Interviewer: The target is an Achromobacter nucleotidyltransferase, possibly just one domain: MNQLNDSQFEILREMALRNLKFLVVGGWAVNLHGAHRPTKDLDIWVSESRTDMNALEESLTFSGIAWDAAALCCQELHGPKNIARIGPPVDVDIVSQLNGLVFEDSLDRLEWFIVDGLRLPVICKNHLIITKSKSEGQKHLDDVHALRS

The starting design is a 93-residue minibinder: MSLEELFEELVKEEESDLKRRYLAAFKKVVEALKRYGSEESIEKAKKGLRLFKKILERAPEKQLKRVVENFEQQAPMLIEKIKEERRERLRRQ

Predicted complex (target, then binder):
Amino acid sequence: MNQLNDSQFEILREMALRNLKFLVVGGWAVNLHGAHRPTKDLDIWVSESRTDMNALEESLTFSGIAWDAAALCCQELHGPKNIARIGPPVDVDIVSQLNGLVFEDSLDRLEWFIVDGLRLPVICKNHLIITKSKSEGQKHLDDVHALRS
Amino acid sequence: MSLEELFEELVKEEESDLKRRYLAAFKKVVEALKRYGSEESIEKAKKGLRLFKKILERAPEKQLKRVVENFEQQAPMLIEKIKEERRERLRRQ
Repeated sequence: MNQLNDSQFEILREMALRNLKFLVVGGWAVNLHGAHRPTKDLDIWVSESRTDMNALEESLTFSGIAWDAAALCCQELHGPKNIARIGPPVDVDIVSQLNGLVFEDSLDRLEWFIVDGLRLPVICKNHLIITKSKSEGQKHLDDVHALRS
Repeated sequence: MSLEELFEELVKEEESDLKRRYLAAFKKVVEALKRYGSEESIEKAKKGLRLFKKILERAPEKQLKRVVENFEQQAPMLIEKIKEERRERLRRQ
């Protein structure tokens, strides 16, 4: 089982404390659903609402990210790519949109997992397969195979 | 309330070494903003200081230590960014 690094743990904890609407997606979600491959980055899909964006900025700042960098992340989520990437040593990617899915539909079907003592909302297996089927590359094909086993 | 007034409010009561360390680093940012800052940068700094006040009130010491240490490391880079943004504004005229 992968472990959250300190920054990833603190970000998720602060988001949960504020009842921010989000889903764990990507490689962490694949592993929680039963695959066992190395993953480094934590991928999070967040609600676009003003309330959740304010909660996100606060969560990032409380986790130790400087206030100007936290504000920039929230701006990038409303930018043309809808992605904010926080590199090493944090290794968190945040998205506000995922192709082929509607956030509210995925939120309604979330699955709960306990990770390092945190109760985390995770994208359901079927929706995770959809995100991987839209992506290119051998790693994504391997993930789909593992998820369907 | 101005950025300087908000800063001085927080300085008036010393509670811990961690608070003192953060505010010392933040003071250098305030000085750079007074000389070179845009109104937008000053407003962002005011929001940042209000968030730190919340962290002081609510965060456990380990979390506060992380926030303070990260800011001490980042503050010099923020100061250089403020100066470079001023230089860029002047070059465009």

Where do they meet?

Designer: Binder helices 2, 3 and 4 face a mostly helical target patch, with Phe62 and Trp67 among several acidic residues. All structures here are computed, and every binding effect is a prediction rather than a measurement.

Interviewer: The first trial is Phe26Met/Lys44Met. Both original binder residues rest against target Trp67. Is predicted binding tighter, looser or the same?

Designer: Looser, with no reliable placement on the target. Losing an aromatic partner for Trp67 may hurt, but the two substitutions can't be separated.

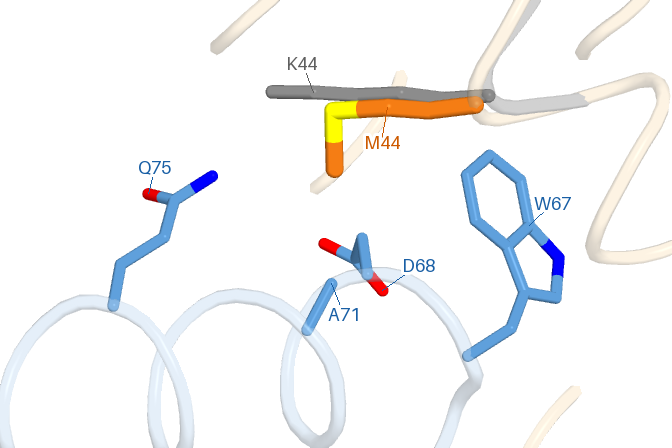
Lys44Met near target Trp67, Ala71 and Gln75, with the old side chain gray, the new one orange and target residues blue. These views use one predicted model apiece and draw its polar contacts as dashes; the text goes by what most predictions agree on, which may be fewer bonds.

Interviewer: In Leu51Ile/Arg58Glu, the leucine lies against target Glu58 and Thr61, and the arginine grazes target Phe62. Would binding be unaffected?

Designer: No, it is predicted to rise, making this the best design so far. Ile51 keeps those contacts and adds target Phe62, which binder Glu58 also meets. Fuller coverage of that ring probably outweighs a lost salt bridge to target Asp6.

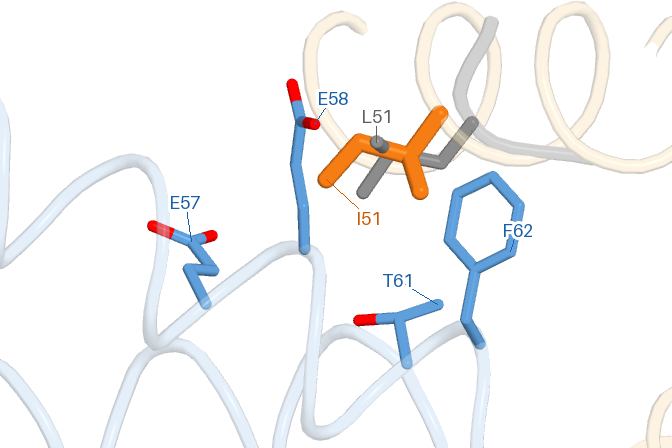
Leu51Ile with target Glu58, Thr61 and Phe62.

Interviewer: Gly48 hardly reaches target Trp67, while Arg66 pairs with target Glu10 and hydrogen-bonds to the target's Ser63 backbone. Would skipping Gly48Ala/Arg66Lys mean missing a better binder?

Designer: No, predicted binding declines. Ala48 meets Trp67, but Lys66 retains only the salt bridge. Arginine's broader hydrogen bonding may matter, or position 48 may lack room.

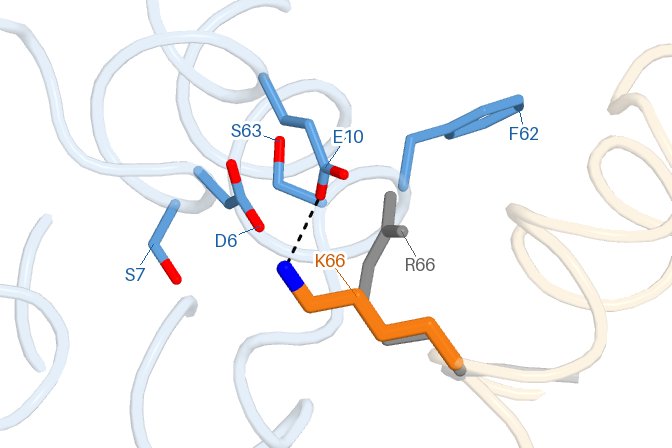
Arg66Lys with target Glu10 and Ser63.

Interviewer: Take Lys44Met/Gln63Glu/Asn70Val. Lys44 now touches target Ala71 and Gln75. Gln63 hydrogen-bonds to target Glu14 and the Phe62 backbone, and Asn70 to the target's Gly64 backbone. Your verdict?

Designer: Much looser in the prediction, with no dependable pose. None of the new side chains normally donates a hydrogen bond, and Glu63 would face another acid, either of which could contribute.

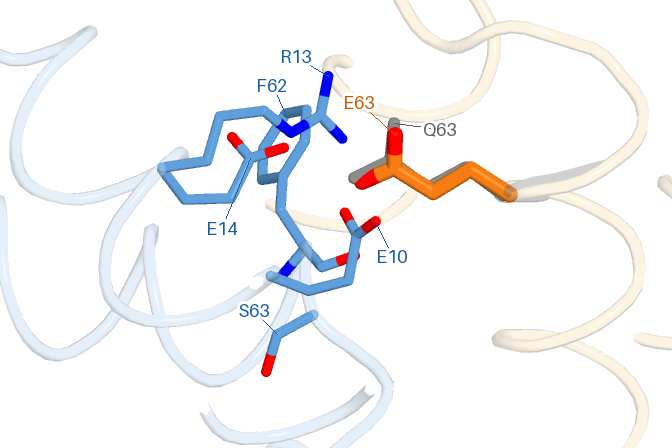
Gln63Glu laid onto the earlier pose, near target Glu14 and Phe62.

Interviewer: Phe26Val/Gln63Arg changes a partner of target Trp67 and that same glutamine. Does it leave binding alone?

Designer: No, predicted binding drops sharply, and the pose is uncertain. Valine may be too short to reach Trp67. Arginine suits an acid in charge, but may not fit where glutamine does.

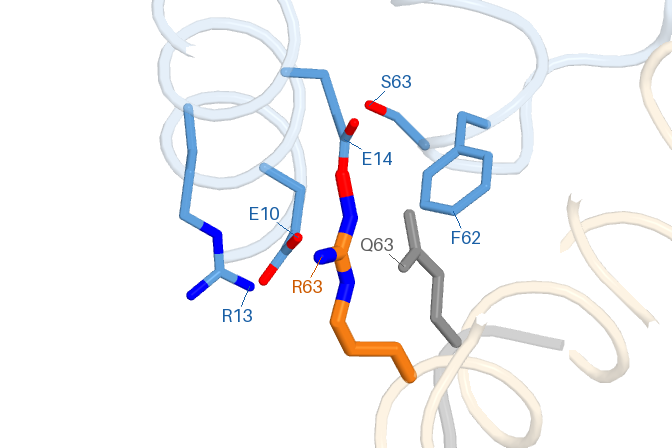
Gln63Arg near target Glu14 and Phe62.

Interviewer: Ala32 has no lasting target contact, and Phe71 leans on target Trp67. Would I lose a better binder by dropping Ala32Ile/Phe71Tyr?

Designer: No, it is expected to bind worse. Tyr71 adds a hydrogen bond to Trp67 and Ile32 makes no stable contact, so the interface doesn't explain the decline.

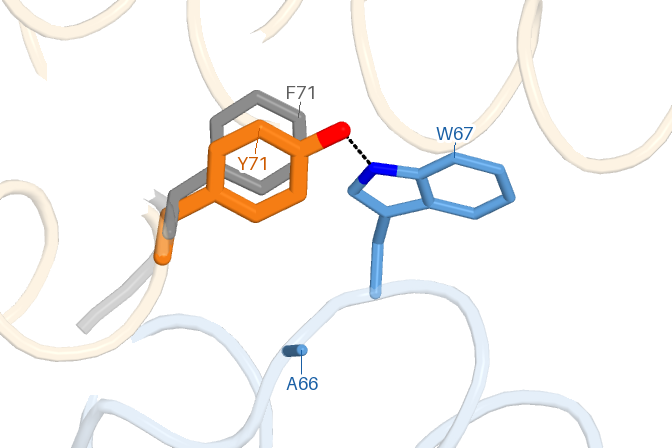
Phe71Tyr with target Ala66 and Trp67.

Interviewer: Lys47 forms a salt bridge with target Glu57 and a hydrogen bond with target Asn54. Leu78 touches target Trp67 and Asp68. Which way does Lys47Arg/Leu78Val go?

Designer: Tighter, by prediction, and it becomes the best design so far. Arg47 keeps the salt bridge but loses Asn54, while Val78 keeps both neighbors. The contacts offer no clear reason for the gain.

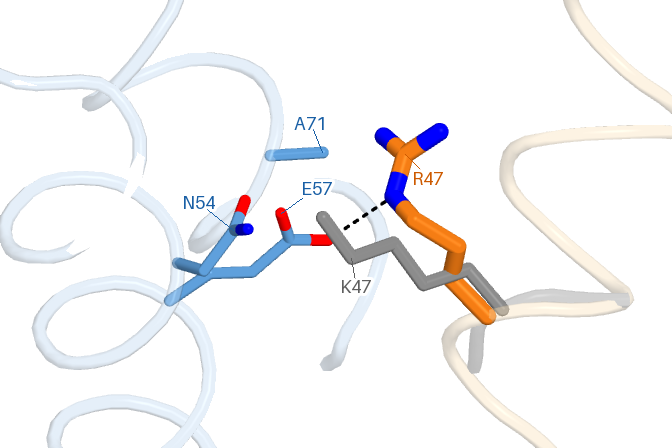
Lys47Arg with target Asn54 and Glu57.

Interviewer: Arg47Leu/Ile55Leu replaces that arginine and an isoleucine nestled against target Thr61 and Phe62. Is binding unchanged?

Designer: No, it is predicted to fall steeply, with no trustworthy pose. Leu47 cannot form a salt bridge, and leucine's different branching may fit poorly at 55.

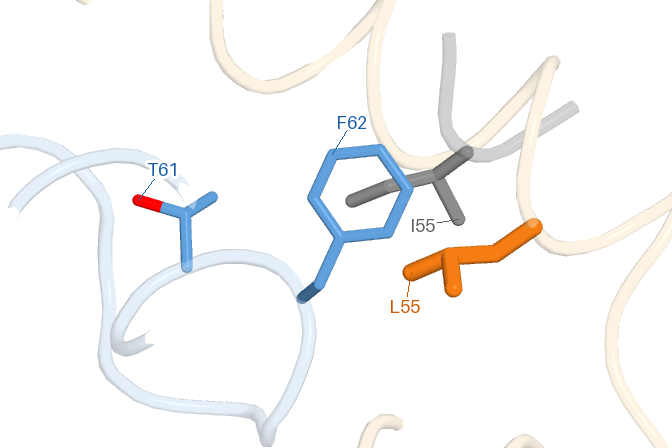
Ile55Leu with target Thr61 and Phe62.

Interviewer: Gly48 sits just off target Trp67, and Ile51 covers target Glu58, Thr61 and Phe62. Would omitting Gly48Phe/Ile51His cost me a better binder?

Designer: No, computed binding is far weaker and the placement unresolved. Phenylalanine may crowd the interface, while histidine puts a polar ring into a largely nonpolar contact.

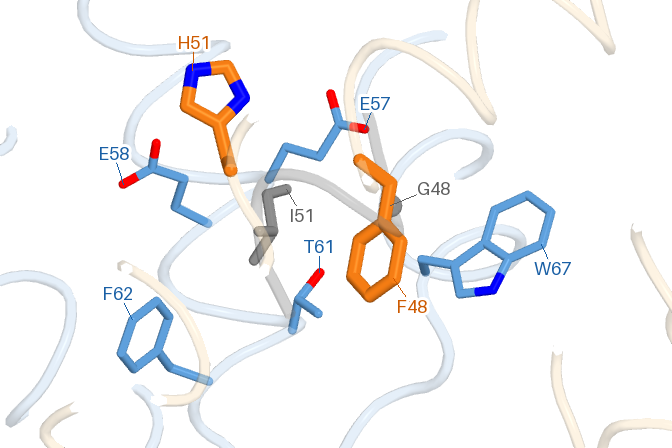
Ile51His and Gly48Phe laid onto the earlier pose, near target Thr61, Phe62 and Trp67.

Interviewer: Gly48Ile/Gln63Ser changes that glycine and the glutamine bonded to target Glu14 and Phe62. Tighter, looser or the same?

Designer: Far looser, as predicted, with no convincing pose. Isoleucine may be too bulky, and serine too short to bridge both partners.

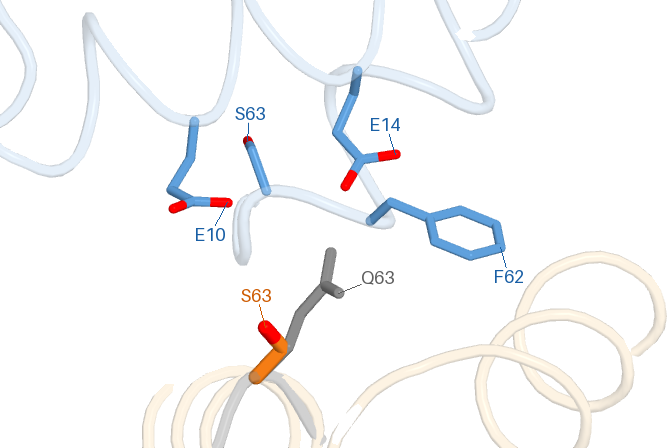
Gln63Ser laid onto the earlier pose, near target Glu14 and Phe62.

Interviewer: Lys44 currently contacts target Trp67, Ala71 and Gln75, and Phe71 contacts Trp67. Is Lys44Ala/Phe71Tyr neutral?

Designer: No, predicted binding rises, and this is now the best design so far. Ala44 touches only Trp67. Tyr71 hydrogen-bonds to that tryptophan and also reaches target Ala66. The fit may be snugger, but tyrosine appeared in a weaker variant too, so it can't take sole credit.

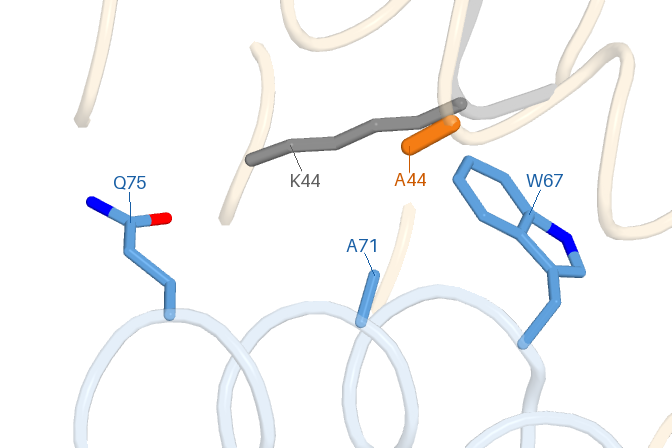
Lys44Ala with target Trp67, Ala71 and Gln75.

Interviewer: Arg47 lies along target Glu57, pairing with its charge, and Gln74 brushes target Ala66. Would I miss a better binder without Arg47Trp/Gln74Asn?

Designer: No, predicted binding is much worse, with no settled pose. As with leucine at 47, the positive charge is gone, which plausibly matters.

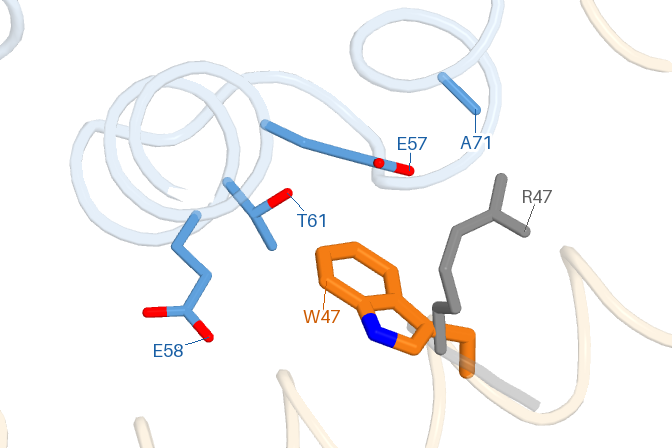
Arg47Trp near target Glu57 and Thr61.

Interviewer: Ser41 skims target Trp67, Lys81 forms a salt bridge with target Asp68, and Glu85 has no regular contact. What's the call on Ser41Thr/Lys81Arg/Glu85Asp?

Designer: Tighter in the prediction, so it takes over as the best design so far. Thr41 settles against Trp67, as does binder Leu33 in place of Val29. Arg81 keeps the salt bridge, and Asp85 still lacks a steady partner. Threonine's extra methyl may help, though nothing isolates it.

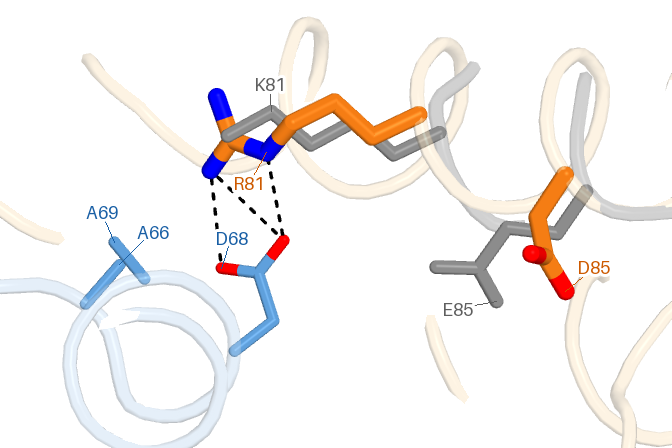
Lys81Arg and Glu85Asp near target Asp68 and Ala69.

Interviewer: Ala44 touches target Trp67, and Asn70 hydrogen-bonds to the target's Gly64 backbone. Would Ala44Met/Asn70Gln leave binding unaffected?

Designer: Yes, essentially, in the prediction, so it isn't adopted. Met44 adds target Ala71. Gln70 loses the hydrogen bond, but binder Gln74 supplies one, perhaps compensating. Methionine at 44 can evidently be tolerated.

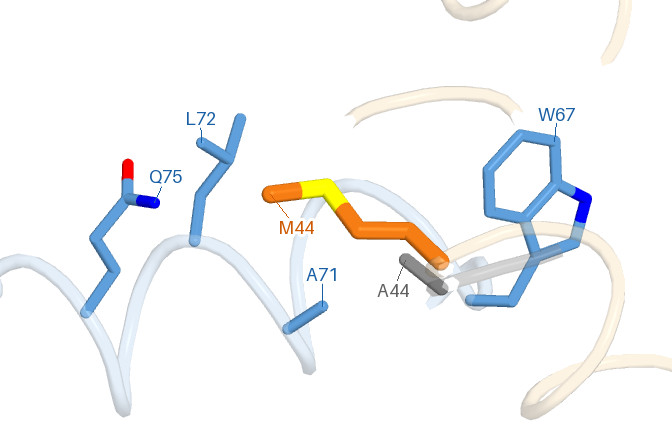
Ala44Met with target Trp67 and Ala71.

Interviewer: Gly48 has only a glancing contact with target Trp67, and Arg81 pairs with target Asp68. Would passing over Gly48Glu/Arg81Glu forfeit a better binder?

Designer: No, predicted binding declines greatly. Glu48 touches Trp67 and hydrogen-bonds to target Thr61, but presses against target Glu57, while Glu81 faces Asp68. Like charges probably repel at both spots, and binder Tyr71 loses its hydrogen bond.

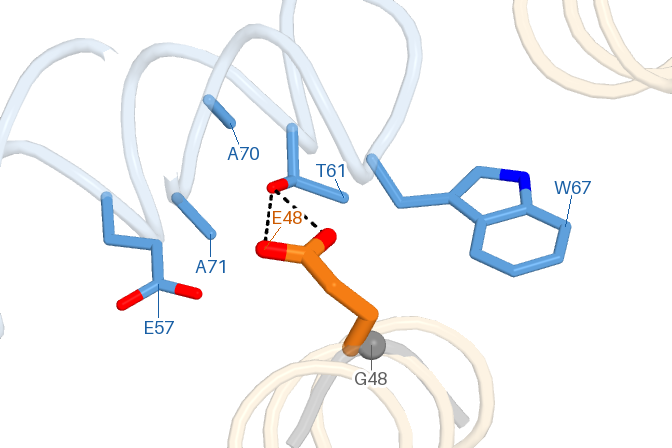
Gly48Glu with target Glu57, Thr61 and Trp67.

Interviewer: Which design is best overall?

Designer: The one carrying Ser41Thr/Lys44Ala/Lys47Arg/Leu51Ile/Arg58Glu/Phe71Tyr/Leu78Val/Lys81Arg/Glu85Asp. It is predicted to bind far better than the start, with a confidently modeled interface.

Its sequence is: MSLEELFEELVKEEESDLKRRYLAAFKKVVEALKRYGSEETIEAAKRGLRIFKKILEEAPEKQLKRVVENYEQQAPMVIERIKEDRRERLRRQ

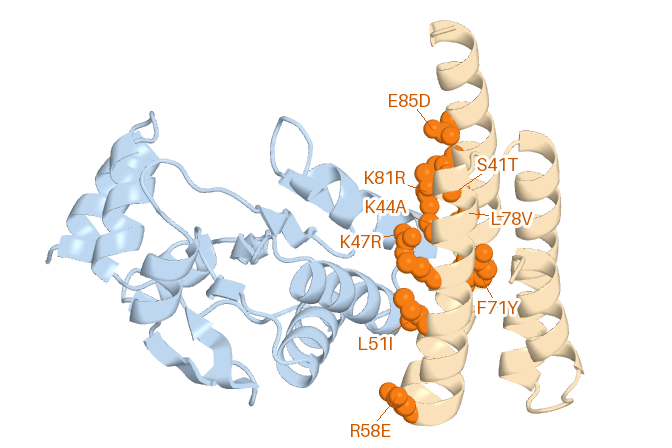
The final complex, with the target pale blue, the binder pale orange and side chains that differ from the start as orange spheres.

Interviewer: What does this target want from a binder?

Designer: The predictions favor a largely nonpolar cradle for target Trp67, built from binder Phe26, Leu33, Thr41, Ala44, Ala45, Tyr71 and Val78. Binder Ile51 and Ile55 cover target Thr61 and Phe62.

Around that core, they favor positive side chains at binder positions 47, 54 and 81, facing target Glu57, Glu58 and Asp68. Binder Gln63, Arg66 and Asn70 donate hydrogen bonds to the target backbone at Phe62, Ser63 and Gly64.

They disfavor acids facing the target's acids, losing the charge at binder position 47, and replacing binder Phe26, Gly48 or Gln63. Substitutions always came in groups, so these warnings are inferences, but every variant that enlarged Gly48 or changed Gln63 is predicted to bind worse.